# Editing a minibinder against a TetR family regulator

The target is a bacterial regulatory protein of the TetR family, from Bacillota.

Target sequence: MNKSESKYFATAARMDEAFLALLDKKNFAYITVKEICEVAGVNRSTFYLHYETMADLLSESVSHMNEQFLAHMEKDTDAFVTKLRDCPLDELYLITPEYLTPYLGYIEQHKRLFCTATENAAVLEMDKSYERMLRHVFTPILDRYGVPE

Starting binder: MSEEEKEKKKEEEEEEEKVFKFLAKLKDGDELIKLVKKIFKAGKSKGRWEFMKFVFKNLIKLAAILFKNDVPKEDVVEVLRVILKRVLRALK

Predicted starting complex, target first:
Amino acid sequence: MNKSESKYFATAARMDEAFLALLDKKNFAYITVKEICEVAGVNRSTFYLHYETMADLLSESVSHMNEQFLAHMEKDTDAFVTKLRDCPLDELYLITPEYLTPYLGYIEQHKRLFCTATENAAVLEMDKSYERMLRHVFTPILDRYGVPE
Amino acid sequence: MSEEEKEKKKEEEEEEEKVFKFLAKLKDGDELIKLVKKIFKAGKSKGRWEFMKFVFKNLIKLAAILFKNDVPKEDVVEVLRVILKRVLRALK
């Protein structure tokens, strides 16, 4: 990656960090490009090099969040399937504090972005990779509970 | 219905009542209760996969709102546990 590309991505990261910081303080509808630029330490032309609108920034931030969240789920999938096979039906490992806590920690860290994303529900339903991961995790559970297709 | 099945069902209903009482005390309690009822109603009207996508999305939303209401992680886990148990039982 050359110097120009590296600076481009570093600048995008600064604007994303500014966006997340502002989301902790107020509703997405009230966050402006001006505020993003002020917090990120960039001018407006820099913002418009990366995004056309605040909605584009939100979409990119949610996409990044979804990728990281899926990576957390994938990391434990084989261990999860093994424990699901071995546990009693009445004691599903999926709903134990041990299993849920790492994923809830991630949601807690990004709670306002998750809330904003679910209000724009299409974002969470859009990715084929996301769908494939959910099928992988939940198919063994549904099979054990006898849920028809 | 066996004695064990009756006792288990009663315990699950008591857990669900405790969750609704807990949610009712929160700032966004009305929104949370509506969301839980929406999840409980989702049953057999959707295909298996569309149902799981719906449930998963709304559980994430529920967790995020609970954290926005400063609910401790341990209590969020308990709420999600009770809801997911009810959802999976309804699929049988």

All structures and binding outcomes here are computed predictions, not measurements.

## Round 1: Phe67 to Leu and Arg81 to Tyr

Swapped into the starting design, our first incumbent, these edits impair predicted binding. Binder Phe67 lies against target Leu104, Ile107, Glu108 and Lys111, while the smaller Leu reaches only Ile107 and Glu108. Binder Tyr81 gains contacts, including a hydrogen bond to the backbone of target Tyr93, but these apparently cannot make up for the missing Phe. Neither edit is kept.

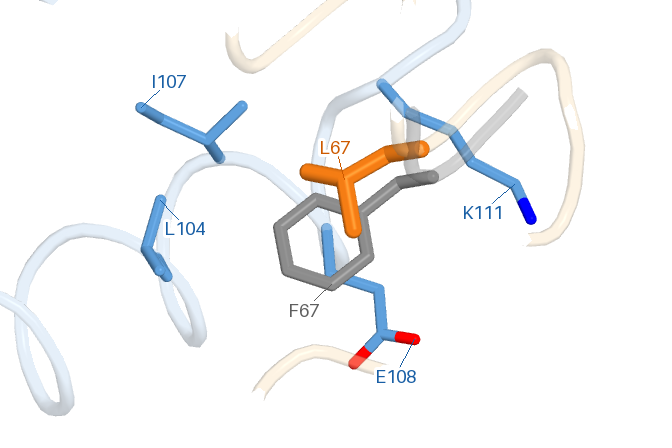
Phe67 to Leu, with the old side chain gray, the new one orange, and target Leu104, Ile107, Glu108 and Lys111 blue. Dashes in these pictures mark polar contacts in a single prediction; the text follows the consensus of the predictions, so the two can differ.

## Round 2: Phe56 to Tyr and Phe67 to Lys

This variant is predicted to perform far worse than the incumbent. Binder Lys67 gives up the ring's hydrophobic contacts and puts a positive charge beside target Lys111, which probably repels it. Binder Tyr56 leaves target Phe138 and meets Tyr103, Ile107 and Met133. The whole binder shifts too, so blame is hard to divide.

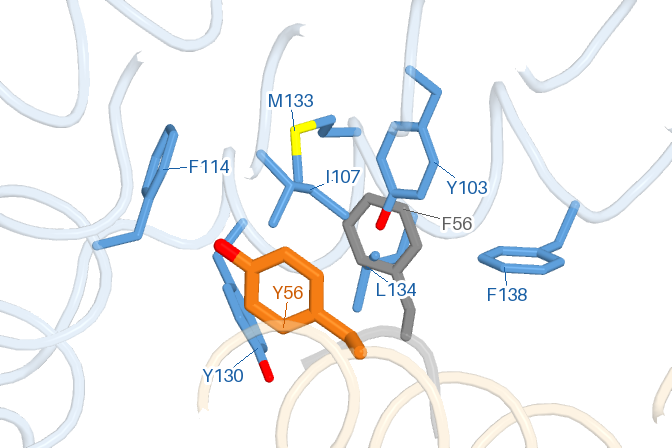
Phe56 to Tyr, among target residues including Tyr103, Tyr130, Leu134 and Phe138.

## Round 3: Lys53 to Pro and Ala63 to Arg

With the incumbent as the baseline, this pair sharply lowers predicted affinity. Binder position 53 has no stable target contact either way, but proline likely distorts helix 3, and nearby Trp49 and Phe56 both lose contacts. Binder Ala63 rests against target Ile107, whereas the long, charged Arg only grazes Leu104. Either edit could do the damage.

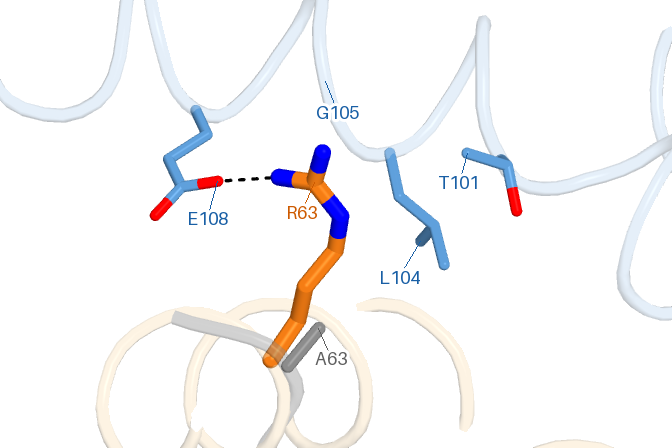
Ala63 to Arg near target Thr101, Leu104 and Glu108, with the old binder overlaid on the new pose.

## Round 4: Lys57 to Phe and Leu84 to Ala

Relative to the incumbent, these edits make the modelled interaction stronger, and both are carried forward. Binder Lys57 only skims the target, while Phe settles against target Met126, Asp127, Tyr130 and Leu134, a largely nonpolar patch well suited to a ring. Binder position 84 goes from no lasting contact to brushing target Ile95. The added burial is a plausible explanation, though neither edit is tested alone.

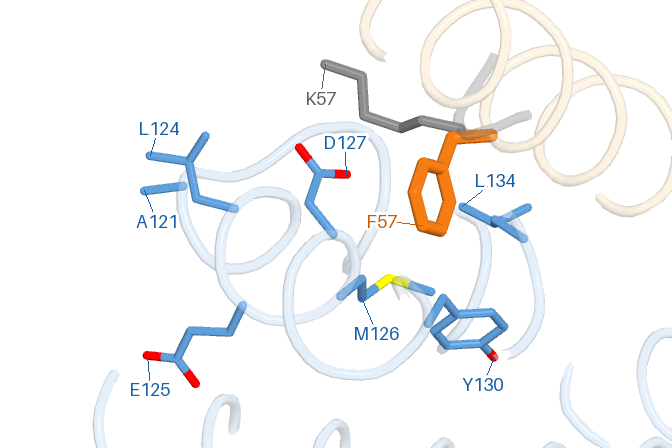
Lys57 to Phe, beside target Met126, Asp127, Tyr130 and Leu134.

## Round 5: Val77 to Leu

Introducing Leu at binder position 77 leaves predicted affinity about where it was. Val already touches target Pro97 and Leu104, and Leu adds Leu100. The site seems to have room for an extra carbon without rewarding it, so Val stays.

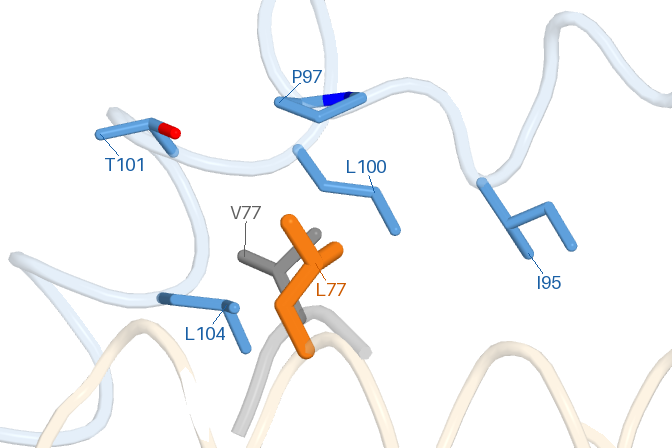
Val77 to Leu, facing target Pro97, Leu100 and Leu104.

## Round 6: Phe67 to Tyr and Lys73 to Tyr

In the model, these edits render the binder less sticky than the incumbent. Binder Tyr67 keeps the same neighbours as Phe, and Tyr73 retains target Leu104 while adding a hydrogen bond to Thr101. The contacts don't readily explain the drop, although partly burying a hydroxyl may cost something.

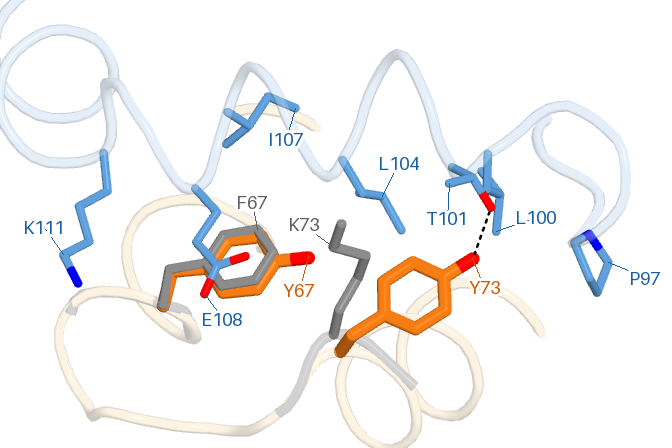
Phe67 to Tyr and Lys73 to Tyr, along target Thr101, Leu104, Ile107, Glu108 and Lys111.

## Round 7: Phe67 to Pro and Leu91 to Asn

Placed in the incumbent, this pair severely impairs predicted binding. The variant cannot be placed reliably on the target, so its contacts are unknown. Proline removes the ring at binder position 67 and may disrupt helix 3, while polar Asn replaces a Leu that sits against target Tyr145 and Val147.

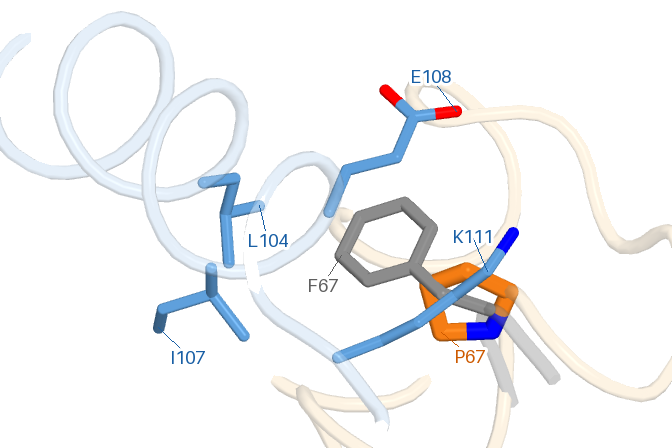
Phe67 to Pro, with the variant overlaid on the earlier pose beside target Leu104, Ile107, Glu108 and Lys111.

## Round 8: Lys68 to Trp and Val77 to Trp

The double Trp variant is expected to perform far worse than the incumbent. Binder position 68 trades target Cys115 for Arg112. At binder position 77, Trp loses target Leu104 and spreads over Ile95, Thr96, Pro97 and Leu100. Since Leu is tolerated there, Trp may simply be too bulky, but its effect cannot be separated from that of Trp68.

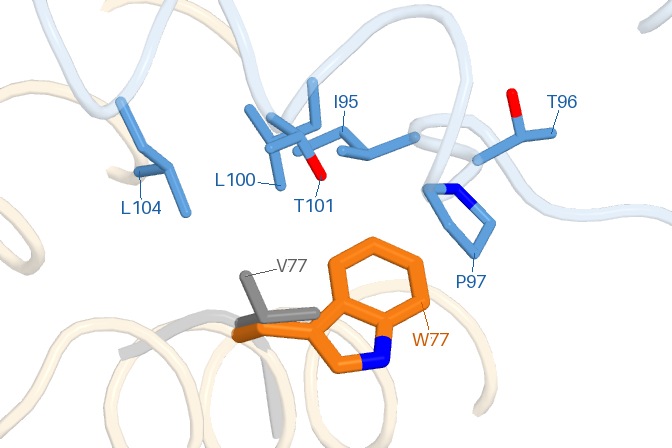
Val77 to Trp, near target Ile95, Thr96, Pro97, Leu100 and Leu104.

## Round 9: Gly47 to Asp and Leu88 to Glu

These edits hold computed affinity near the incumbent's baseline and are not kept. Gly47, in a binder loop, only brushes target Glu149, and Asp finds no regular partner. Binder position 88 exchanges target Leu92 and Tyr145 for Tyr93 and Leu94. A new hydrogen bond to the Leu94 backbone may offset the lost hydrophobic contact.

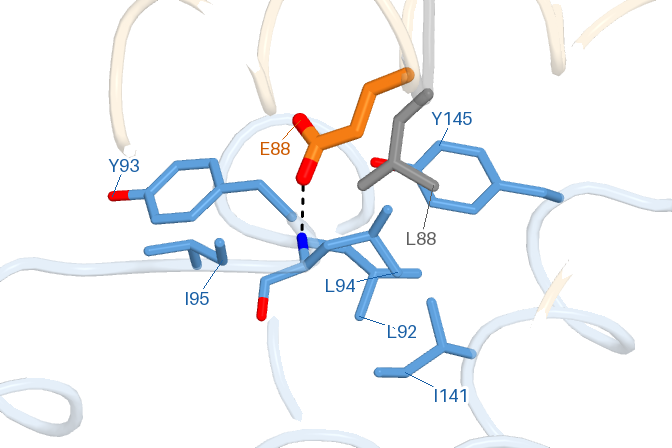
Leu88 to Glu, beside target Leu92, Tyr93, Leu94 and Tyr145.

## Round 10: Leu88 to Val

Relative to the incumbent, Leu88 to Val makes the predicted interaction neither stronger nor weaker. Val keeps target Tyr145 and swaps Leu92 for Tyr93 and Leu94. This target loop seems to accommodate quite different side chains, and Leu stays.

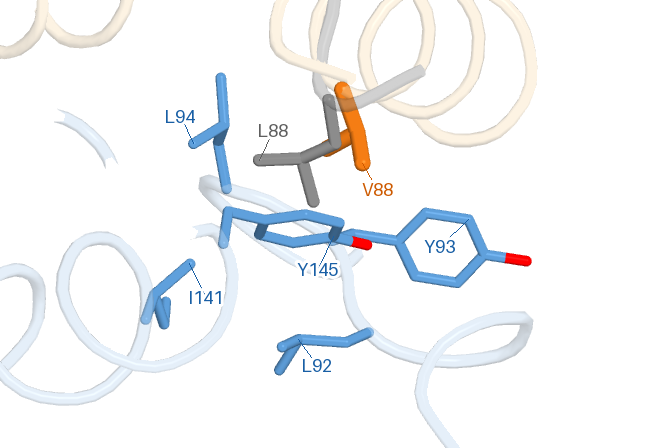
Leu88 to Val, with target Leu92, Tyr93, Leu94 and Tyr145.

## Round 11: Arg48 to Val

Introducing Val at binder position 48 roughly preserves predicted affinity. Arg forms salt bridges with target Asp143 and Glu149, plus hydrogen bonds to the backbone of Thr139 and Val147. Val simply leans on target Leu142 and Val147. Those polar bonds may be worth little on balance because water competes for them. The incumbent stands.

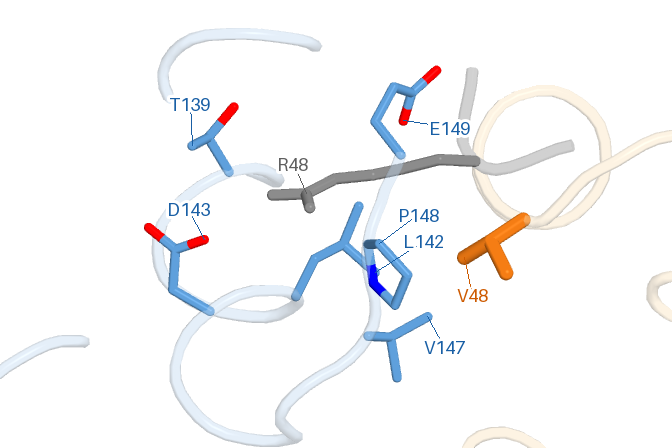
Arg48 to Val, near target Thr139, Leu142, Asp143, Val147 and Glu149.

## Round 12: Phe67 to Ala and Arg81 to Asp

This pair is predicted to leave the binder less sticky than the incumbent. Binder Ala67 still meets target Glu108 and Lys111 but loses Leu104 and Ile107, and binder Asp81 hardly reaches target Ile95. As in round 1, reduced hydrophobic coverage is a reasonable suspect, though both rounds also alter position 81.

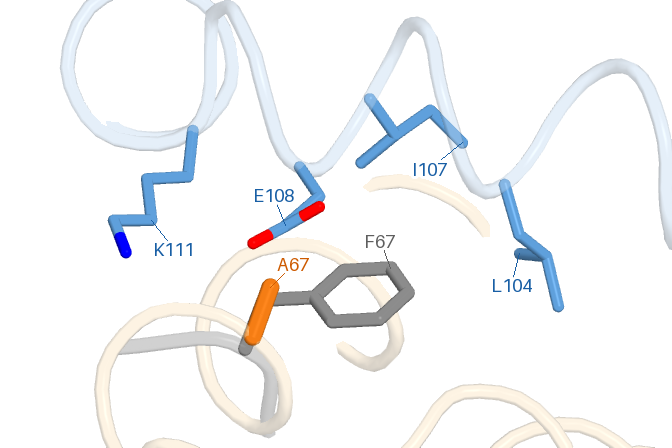
Phe67 to Ala, opposite target Leu104, Ile107, Glu108 and Lys111.

## Round 13: Arg48 to Phe and Trp49 to Gln

Swapped into the incumbent, these edits weaken modelled binding. Binder Phe48 contacts only target Leu142. Binder Trp49 lies across target Glu131, Leu134 and Arg135, whereas Gln holds none of them. Since Arg48 is replaceable in round 11, losing the broad indole surface is the likelier cause, although Phe48 could carry its own cost.

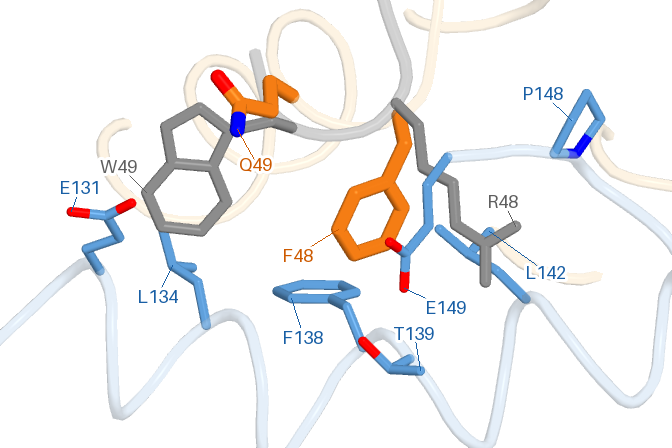
Arg48 to Phe and Trp49 to Gln, with target Glu131, Leu134, Leu142 and Glu149.

## Round 14: Phe57 to Leu and Val77 to Ala

This variant is predicted to perform on par with the incumbent and is not adopted. Binder Leu57 retains target Met126, Asp127 and Tyr130 but not Leu134, while binder Ala77 keeps only target Pro97. This suggests that a nonpolar side chain at 57 can serve without being aromatic.

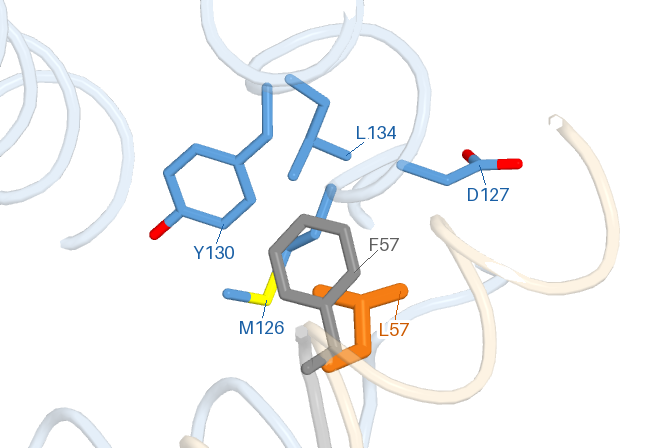
Phe57 to Leu, beside target Met126, Asp127, Tyr130 and Leu134.

## Round 15: Ile83 to Thr

With the incumbent as the baseline, Ile83 to Thr raises predicted affinity and is carried forward. Neither side chain makes sustained contact with the target. Elsewhere, binder Arg48 gains a hydrogen bond to the backbone of target Leu142, binder Trp49 reaches target Asp127, and binder Phe57 loses target Leu134. The edit may change how the binder's helices settle, but the contacts offer no direct explanation.

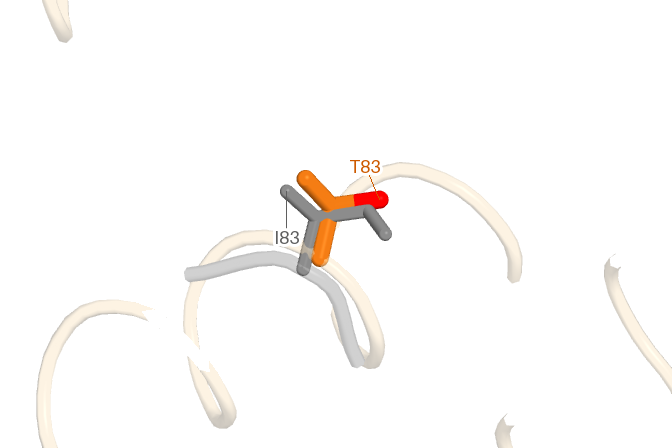
Ile83 to Thr, with no target residue near enough to draw.

## Round 16: Phe56 to Leu

Relative to the new incumbent, Phe56 to Leu leaves the computed interaction about as strong. Leu loses target Met73 but still covers Tyr130, Met133, Leu134 and Phe138, which apparently satisfies this hydrophobic patch. Phe is retained.

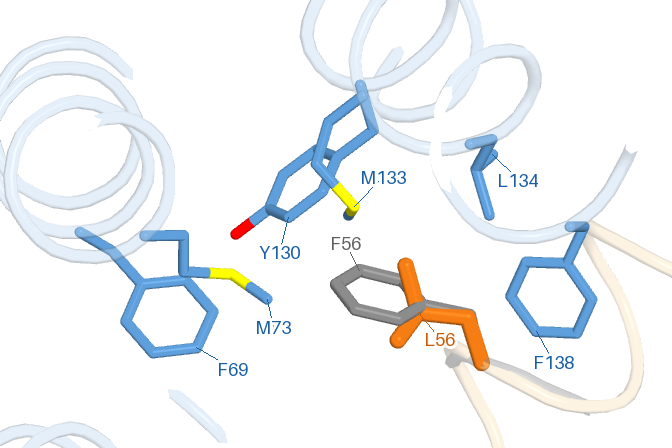
Phe56 to Leu, among target Met73, Tyr130, Met133, Leu134 and Phe138.

## The resulting design and what the target wants

The best design carries Lys57 to Phe, Ile83 to Thr and Leu84 to Ala. It is predicted to bind far better than the start, with a confidently modelled interface.

Final binder: MSEEEKEKKKEEEEEEEKVFKFLAKLKDGDELIKLVKKIFKAGKSKGRWEFMKFVFFNLIKLAAILFKNDVPKEDVVEVLRVTAKRVLRALK

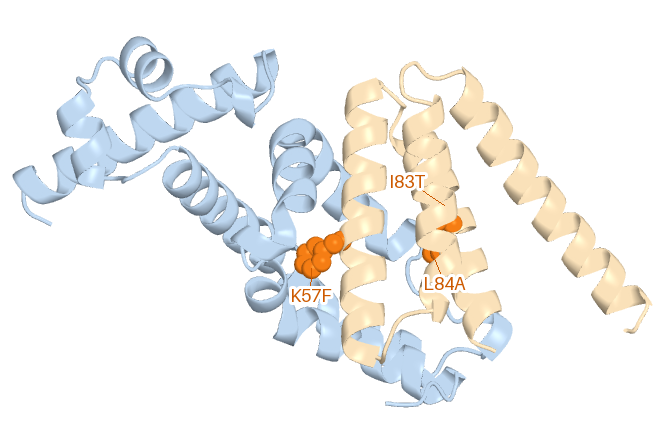
The whole final complex, with the target pale blue, the binder pale orange and the changed side chains as orange spheres.

The predictions favor an intact, largely hydrophobic face on binder helix 3. They favor Phe at 67, over target Leu104 and Ile107, and Trp at 49, against target Glu131, Leu134 and Arg135. Every replacement at those positions fares worse, though always alongside a second edit. At binder positions 56 and 57, around target Tyr130, either Phe or Leu serves.

Other binder positions look more forgiving: 48 accepts Arg or Val, 77 takes Ala, Val or Leu, and 88 takes Leu, Val or Glu. Away from direct contact, Thr is favored over Ile at 83, while Ala84 is supported only together with the edit at 57.

As far as paired edits can show, the predictions argue against proline in helix 3, a positive charge at 67 beside target Lys111, Arg at 63, and Trp at both 68 and 77. They favor keeping the target's nonpolar patches covered with side chains that fit, and show no consistent reward for extra hydrogen bonds or salt bridges.